Design review of an antibody Fv against a stage 0 sporulation protein A homolog

A leucine in a loop just beyond a helix is the most distinctive residue of this site: the starting antibody meets its side chain with both variable domains and also hydrogen bonds to its backbone. It belongs to the target, a stage 0 sporulation protein A homolog from Acetobacterium, whose sequence here may cover only one domain. All structures and binding effects below are computed, not measured, and may be mistaken.

Target sequence: MNNQIACYIADDSSLIRKIMSGICDEMGLSVLAEYENGDSMYESLTMLERTSPDVIFLDINMPGRSGKDLLDLLLDLNPEFIIIIVSSVDDTLLIKECLELGASNFIHKNTGKNAMKEIITTTLKNNGLV

Starting Fv: VH: QVQLVQSGAEVKKPGSSVKVSCKASGGTLSRSVISWVRQAPGQGLEWMGSILVMYDKTNYAQKFQGRVTITADESTSTAYMELSSLRSEDTAVYYCARLEFMAFAHWGQGTLVTVSS VL: DIQMTQSPSSVSASVGDRVTITCRASQGIRRRLNWYQQKPGKAPKLLIYAAKRLQSGVPSRFSGSGSGTDFTLTISSLQPEDFATYYCQQTLIRYTFGQGTKVEIK

A model of the two together, with the target as the first chain:
Amino acid sequence: MNNQIACYIADDSSLIRKIMSGICDEMGLSVLAEYENGDSMYESLTMLERTSPDVIFLDINMPGRSGKDLLDLLLDLNPEFIIIIVSSVDDTLLIKECLELGASNFIHKNTGKNAMKEIITTTLKNNGLV
Amino acid sequence: QVQLVQSGAEVKKPGSSVKVSCKASGGTLSRSVISWVRQAPGQGLEWMGSILVMYDKTNYAQKFQGRVTITADESTSTAYMELSSLRSEDTAVYYCARLEFMAFAHWGQGTLVTVSS
Amino acid sequence: DIQMTQSPSSVSASVGDRVTITCRASQGIRRRLNWYQQKPGKAPKLLIYAAKRLQSGVPSRFSGSGSGTDFTLTISSLQPEDFATYYCQQTLIRYTFGQGTKVEIK
Repeated sequence: MNNQIACYIADDSSLIRKIMSGICDEMGLSVLAEYENGDSMYESLTMLERTSPDVIFLDINMPGRSGKDLLDLLLDLNPEFIIIIVSSVDDTLLIKECLELGASNFIHKNTGKNAMKEIITTTLKNNGLV
Repeated sequence: QVQLVQSGAEVKKPGSSVKVSCKASGGTLSRSVISWVRQAPGQGLEWMGSILVMYDKTNYAQKFQGRVTITADESTSTAYMELSSLRSEDTAVYYCARLEFMAFAHWGQGTLVTVSS
Repeated sequence: DIQMTQSPSSVSASVGDRVTITCRASQGIRRRLNWYQQKPGKAPKLLIYAAKRLQSGVPSRFSGSGSGTDFTLTISSLQPEDFATYYCQQTLIRYTFGQGTKVEIK
């Protein structure tokens, strides 16, 4: 219980946050916080008002700060963050750029539940958490 | 290379306030998290609070809540820490530090504040 | 808040000795732990971040290990310039320092 992998979810869609949170619950991952915009998540991560996460699910298309700029800020802050991009299927070039910047994996928003779990499991294994 | 240069030593009377400055050179302050840490004579390090300069967002240690104010001026690349209602136990060296990789990677030289009658 | 407890409070050692300093957190902090060195009259200097990552410019005789609640800083062969006080710091939630371990020359 106390060894649960900790997650943050940053997505401006309440529906996507609910889907991802449900997936995390089914996988035994602890969702410690959810954010509707990247700037408020970055504030929280730097101020450490909340417990820091292992994994961040990041919507690359949130309003405000560009998702690539935010990814760069997050990895500069802590290069051990496991960042999984959550994106629409039309963002192929943007996803490639995020992976080159150091994102750990990606999930298309139209991906089925079992496929999402496989992507998350693979990412955790590749980073030595499972 | 980022350097942090602090204001000089101060001698203060009980009940007064002190404001210590921390000027950054070799980079911008805007994306920085600047923290303040103090060390009483012969004692360990004590985190007081932090500011994320770009959002003017602060977080203070509970012990100092209500007495400490941390601010920053991006135009001069300077952060400030003000401690009010000084007591003799506030005699300490006050450090500023810049966060990098979730660690205080760059430190100012320290500012001795002596509180005495 | 998370309490950080260092052991020992001080150690006397000779040049060339292997020195081990431990740090225990009151709850699990994963690898969110830093080590600092401080010499008298000087600001602290970052040695190790994320429990075991060596800061740029720090000699390879310094190493960190541990995860969860128990962490170790090791100096493999003590040099004259290593006589200092060492602090651990957790960064899981807020920033809490240990009380320090002083390494003195025998």

Antibody residues carry HC for the heavy chain or LC for the light chain, and residues without a prefix are the target's. Numbering is sequential along each chain and follows no antibody scheme.

The leucine is Leu48. In the starting model, the heavy chain covers the helix running from Asp39 to Met47 and the stretch from Leu73 to Pro79. The light chain's CDR-L3 follows the loop from Leu48 to Ser52, while arginines in CDR-L1 and CDR-L2 pair with Asp54 and Glu80. Each candidate is made from the best design so far, the incumbent, and compared with it.

HC p.Phe101His, in CDR-H3, is expected to enhance affinity. The phenylalanine packs against Pro79, whereas the histidine only grazes Asp76 and Leu77, and the salt bridge from LC Arg31 to Glu80 is lost. A smaller, more polar ring may be more comfortable beside an aspartate, but the contacts themselves do not explain the gain. The substitution is carried forward.

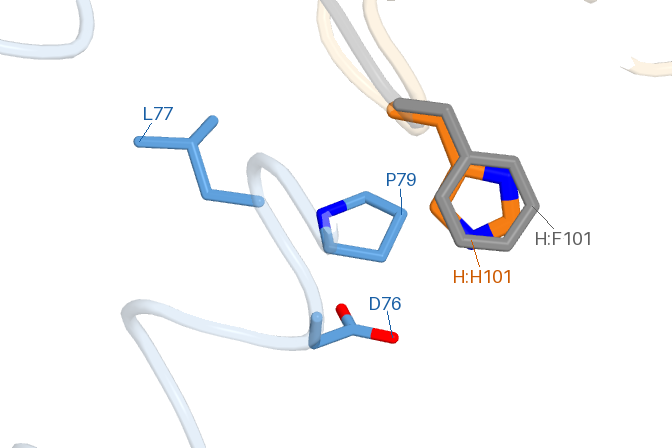
HC p.Phe101His beside target Asp76, Leu77 and Pro79, with the old side chain gray, the new one orange and the target's residues blue. In every panel, a dashed line is a polar contact in that particular model; a bond that most other predictions lack is treated as absent in the text.

The CDR-L3 pair LC p.Thr91Val and LC p.Tyr95Trp has a positive predicted effect. LC position 91 makes only marginal contact with Leu48 and Ser52 as either residue. At LC position 95, tyrosine packs on Leu48 and hydrogen bonds to the Thr46 backbone; tryptophan gives up that bond and lies against both Met47 and Leu48. HC His101 gains packing on Asp76, while HC Val33 loses Thr46, and HC Lys57 and HC Asn59 stop packing on Met47. The broad indole plausibly suits these hydrophobic side chains, though the credit cannot be divided between the substitutions. Both enter the incumbent.

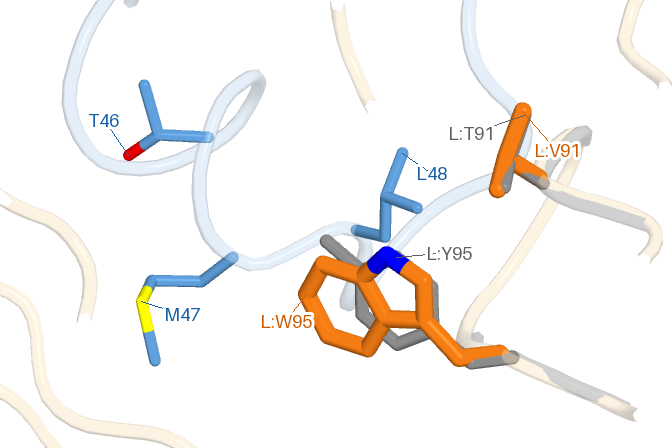
LC p.Tyr95Trp and LC p.Thr91Val, shown with target Thr46, Met47 and Leu48.

With HC p.Leu52Ile, in CDR-H2, predicted affinity falls. The leucine rests on Glu43 and Met47 in this incumbent, and isoleucine adds Thr46. HC Arg31 also gains salt bridges to Asp69 and Asp72 and packing on Leu73. Against that, HC Lys57 loses its salt bridge to Glu49, HC His101 leaves Asp76 and LC Ile93 leaves Thr51. Branching closer to the backbone may change how the Fv sits on the helix, at a cost the new contacts do not repay. The leucine stays.

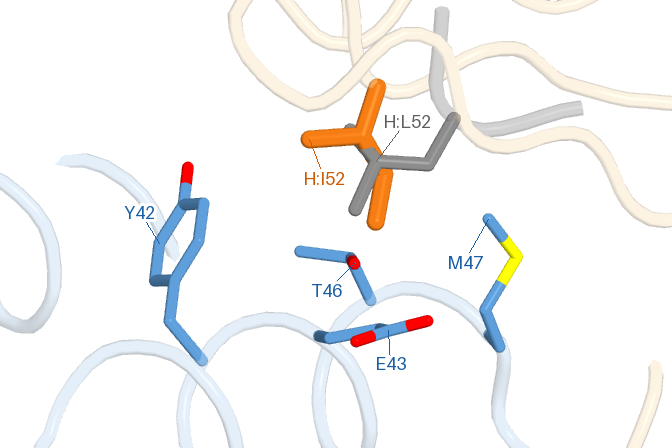
HC p.Leu52Ile, shown with target Tyr42, Glu43, Thr46 and Met47.

LC p.Trp95Phe ranks lower than the incumbent. Phenylalanine keeps Leu48 but does not reach Met47. Packing returns between HC Asn59 and Met47, HC Val33 and Thr46, and HC Arg31 and Leu73, while HC His101 loses Asp76. The larger ring appears to fill this spot better, which fits a role for tryptophan in the earlier paired gain without showing what the valine contributes. Tryptophan is retained.

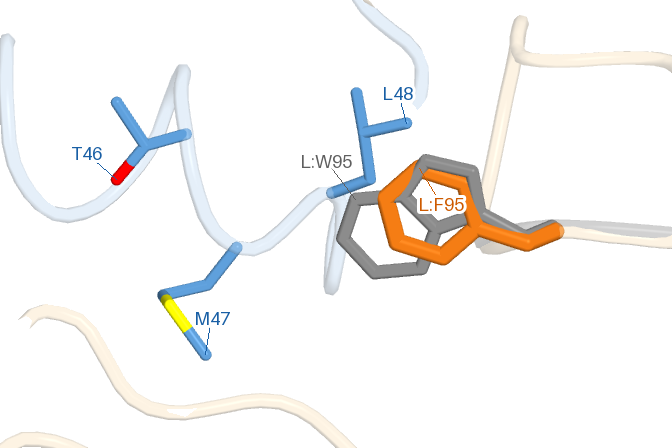
LC p.Trp95Phe, shown with target Thr46, Met47 and Leu48.

The candidate carrying LC p.Arg94Gly, in CDR-L3, is superior by the score. Arginine and glycine make the same backbone-to-backbone hydrogen bond with Leu48, so removing the side chain costs no direct contact. Around it, HC Val33 regains Thr46, HC Tyr55 hydrogen bonds to Arg65 and HC Lys57 packs on Met47. HC Leu52 and LC Trp95 lose Met47, and HC His101 loses Asp76. Glycine may let the loop settle more easily against the target's backbone. This candidate becomes the incumbent.

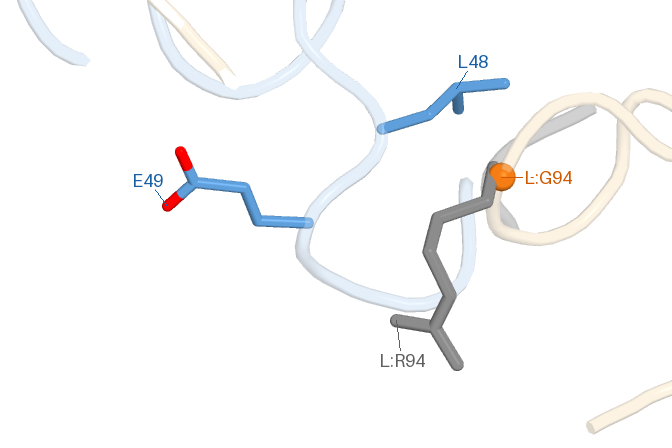
LC p.Arg94Gly, shown with target Leu48 and Glu49.

At the same position, LC p.Gly94Leu is expected to reduce affinity. The backbone bond to Leu48 persists, and the leucine side chain finds nothing on the target to pack against. Since both a charged and a hydrophobic side chain trail glycine, its small size or backbone freedom is a likelier explanation than the removal of charge alone. Glycine remains.

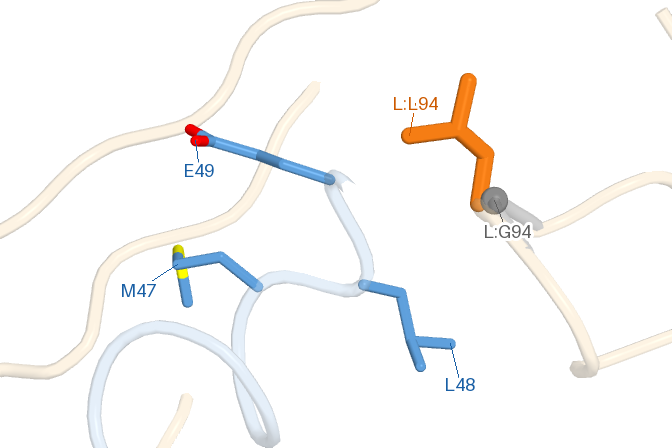
LC p.Gly94Leu, shown with target Met47, Leu48 and Glu49.

For LC p.Arg30Tyr in CDR-L1 together with LC p.Arg53Ser in CDR-L2, the predicted effect is negative. LC Arg30 packs on Asp54 and forms a salt bridge with it; tyrosine replaces these with a hydrogen bond to the Gln4 backbone. LC Arg53 pairs with Glu80, which the short serine scarcely reaches. Withdrawing positive charge from these acidic residues is the probable cost, though either substitution could account for most of it. Neither is kept.

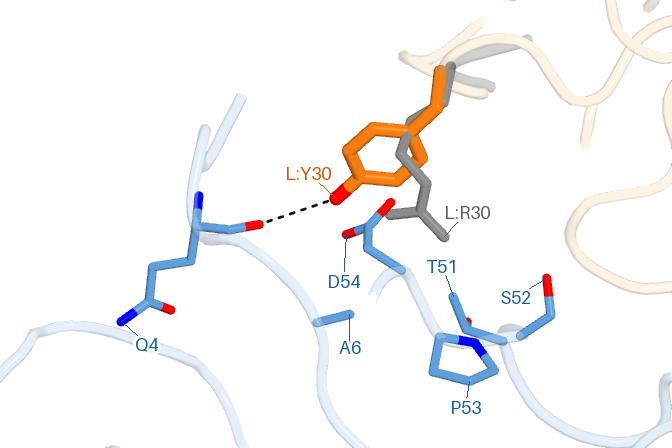
LC p.Arg30Tyr, shown with target Gln4, Ala6, Thr51, Ser52, Pro53 and Asp54.

Predicted affinity rises with LC p.Arg30Lys. Lysine preserves the packing and salt bridge that arginine makes with Asp54 and adds a hydrogen bond to the Gln4 backbone. Nearby, the LC Leu92 backbone gains a further hydrogen bond to Ser52. Tyrosine also reaches Gln4, but lysine does so without giving up the ion pair, and its compact charged tip may be what allows it to serve both partners. The lysine is carried forward.

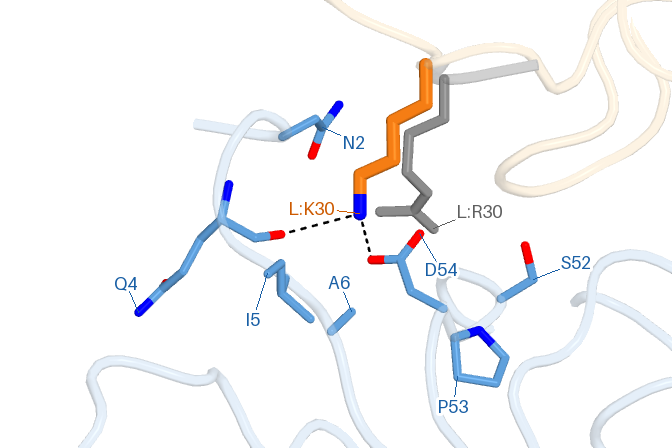
LC p.Arg30Lys, shown with target Asn2, Gln4, Ile5, Ala6, Ser52, Pro53 and Asp54.

LC p.Ile93Thr, in CDR-L3, is inferior by the score. Isoleucine lies across Glu49, Arg50 and Thr51, and threonine trades all of that packing for a hydrogen bond to Thr51. These target residues are polar, but their carbon atoms still offer a surface for a hydrophobic partner. Covering it seems to be worth more than a hydrogen bond that water could also supply. Isoleucine stays.

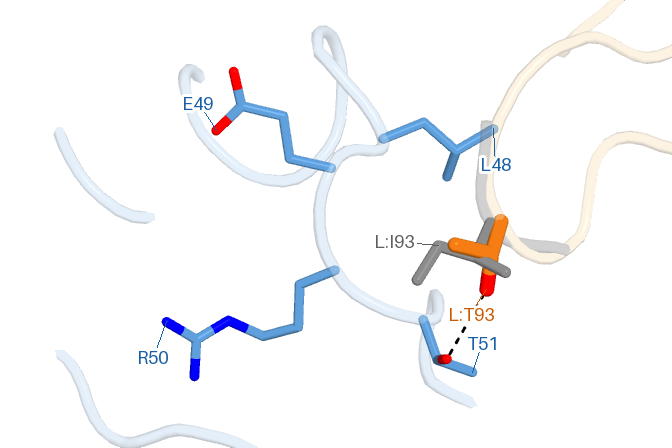
LC p.Ile93Thr, shown with target Leu48, Glu49, Arg50 and Thr51.

HC p.Met102Leu, in CDR-H3, leaves predicted affinity about the same. Both residues pack on Leu77 and Asn78 and hydrogen bond, backbone to backbone, with Leu77. Only the longer methionine also reaches Leu48. That contact appears dispensable when another hydrophobic side chain preserves the rest. With no clear gain, the incumbent keeps methionine.

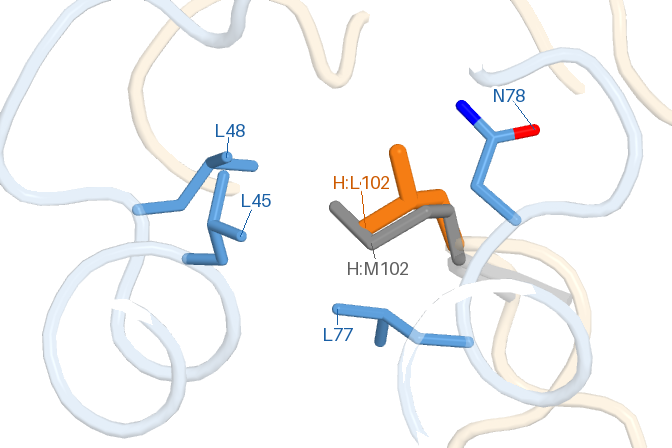
HC p.Met102Leu, shown with target Leu45, Leu48, Leu77 and Asn78.

Combining HC p.Tyr55Leu in CDR-H2 with LC p.Lys30Arg gives a candidate that ranks roughly level with the incumbent. The tyrosine hydrogen bonds to Asp39 and Arg65 and packs on Asp39 and Glu43; leucine keeps only the packing on Asp39. HC Met54 gains contact with Arg65, and HC Lys57 loses Met47. In the light chain, arginine still holds Asp54 but bonds to the backbone of Ser52 instead of Gln4. The tie could reflect neutral substitutions or opposing effects, and the pair is not adopted.

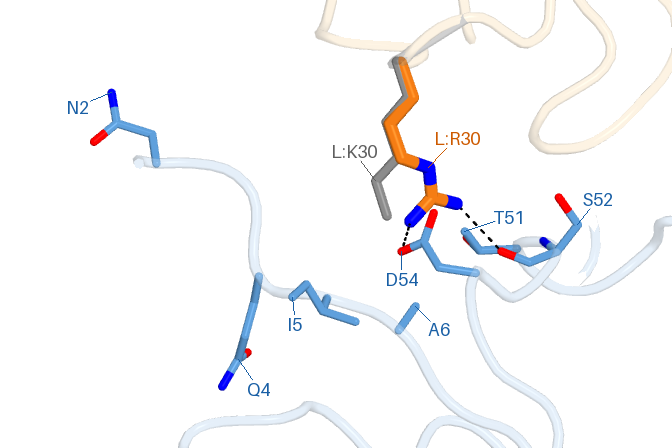
LC p.Lys30Arg, shown with target Asn2, Gln4, Ile5, Ala6, Thr51, Ser52 and Asp54.

HC p.Leu52Phe is expected to reduce affinity sharply. Leucine now packs on Tyr42 and Glu43, and phenylalanine extends this to Thr46. HC Leu99 also picks up Thr46, and HC His101 bonds to the Asp76 backbone. However, HC Arg31 loses Leu73, HC Met54 loses Tyr42 and HC His101 loses Pro79. The rigid ring may be too bulky against the helix, displacing its neighbors. Isoleucine and phenylalanine both add Thr46 and both rank below leucine, suggesting that shape matters more here than added contact. Leucine is retained.

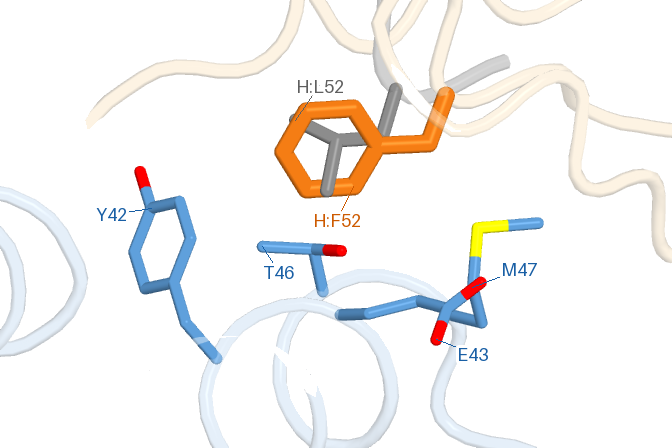
HC p.Leu52Phe, shown with target Tyr42, Glu43, Thr46 and Met47.

The predicted effect of HC p.Arg31Glu, in CDR-H1, is about neutral. Arginine packs on Leu73, while glutamate forms a salt bridge with Arg65 instead. This part of the target presents both charges, with Arg65 close to Asp69, so one interaction may simply compensate for the other. The incumbent is unchanged.

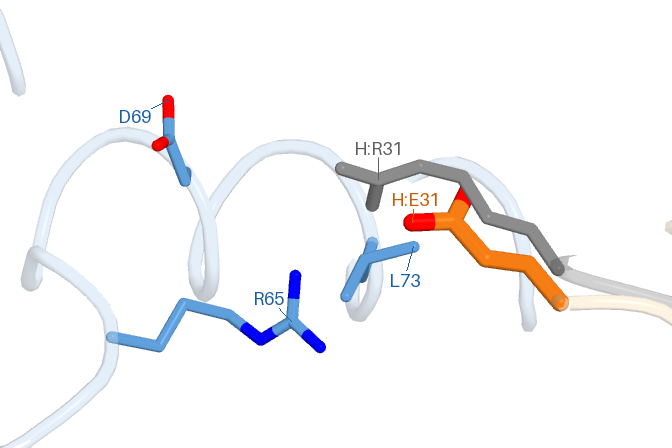
HC p.Arg31Glu, shown with target Arg65, Asp69 and Leu73.

With LC p.Lys52Arg, in CDR-L2, predicted affinity holds about steady. Lysine has no consistent target contact, and arginine forms a salt bridge with Glu80. Because LC Arg53 already pairs with that glutamate, another positive partner may add little. Lysine stays.

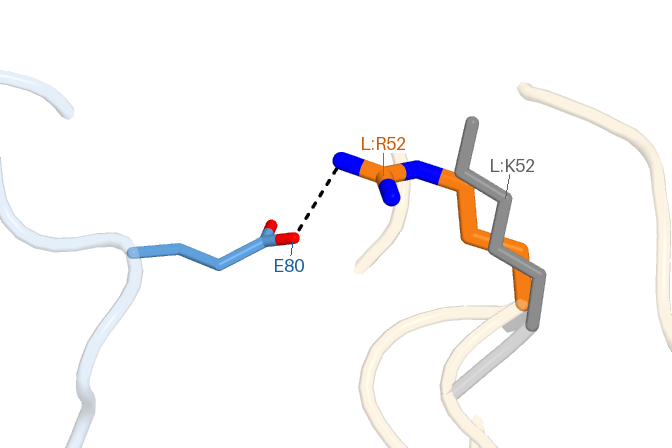
LC p.Lys52Arg, shown with target Glu80.

On its own, HC p.Tyr55Leu ranks higher than the incumbent. As before, leucine packs on Asp39 and gives up tyrosine's hydrogen bonds to Asp39 and Arg65 and its contact with Glu43. HC Met54 gains packing on Arg65, while HC Lys57 loses Met47. The tyrosine's bonds may contribute little, and a smaller side chain may make room for the adjacent methionine. The result also suggests that restoring LC Arg30 cancels this benefit in the paired candidate. The substitution is kept.

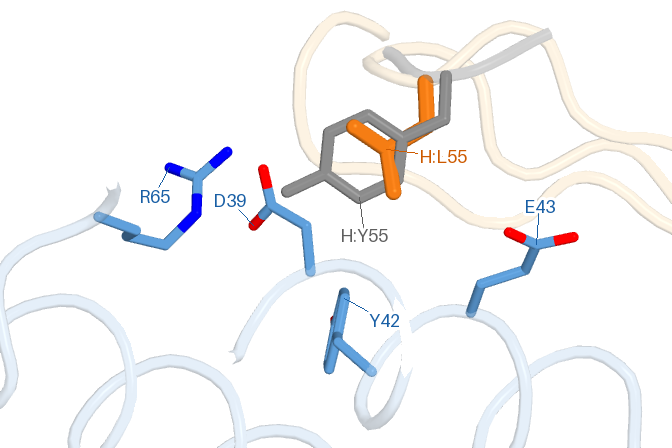
HC p.Tyr55Leu, shown with target Asp39, Tyr42, Glu43 and Arg65.

This last candidate is the best overall. It ranks far above the starting Fv, and its interface is predicted with confidence. It carries HC p.Tyr55Leu, HC p.Phe101His, LC p.Arg30Lys, LC p.Thr91Val, LC p.Arg94Gly and LC p.Tyr95Trp.

Final Fv: VH: QVQLVQSGAEVKKPGSSVKVSCKASGGTLSRSVISWVRQAPGQGLEWMGSILVMLDKTNYAQKFQGRVTITADESTSTAYMELSSLRSEDTAVYYCARLEHMAFAHWGQGTLVTVSS VL: DIQMTQSPSSVSASVGDRVTITCRASQGIKRRLNWYQQKPGKAPKLLIYAAKRLQSGVPSRFSGSGSGTDFTLTISSLQPEDFATYYCQQVLIGWTFGQGTKVEIK

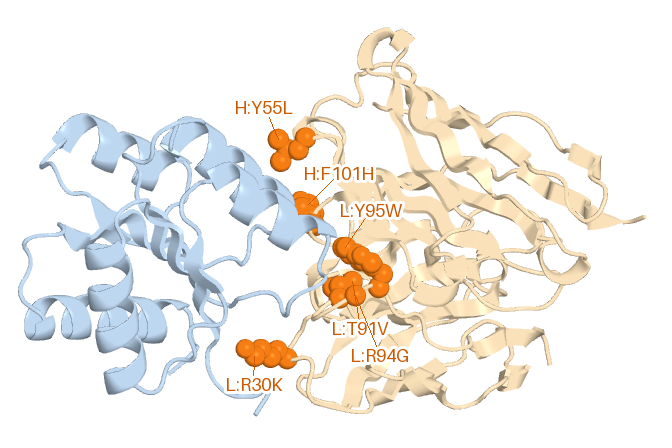
The whole final complex, with the target pale blue, the Fv pale orange and the side chains that differ from the start as orange spheres.

The predictions favor a binder that follows the target's Leu48 to Ser52 loop with backbone hydrogen bonds from LC Leu92 and LC Gly94, covers Leu48 with tryptophan at LC position 95, and lays isoleucine at LC position 93 across Glu49 to Thr51. On the heavy chain, they favor leucine at position 52 against Tyr42 and Glu43, leucine at 55 against Asp39, histidine at 101 by Leu77 and Pro79, and methionine or leucine at 102 against Leu77. Asp54 is best served by lysine at LC position 30, which also reaches Gln4. Glu80 already has a partner in LC Arg53, and another brings no clear predicted gain, while HC position 31 tolerates either charge. The changes to avoid are isoleucine and especially phenylalanine at HC position 52, a large side chain at LC position 94, threonine at LC position 93, phenylalanine at LC position 95, and the joint loss of positive charge at LC positions 30 and 53.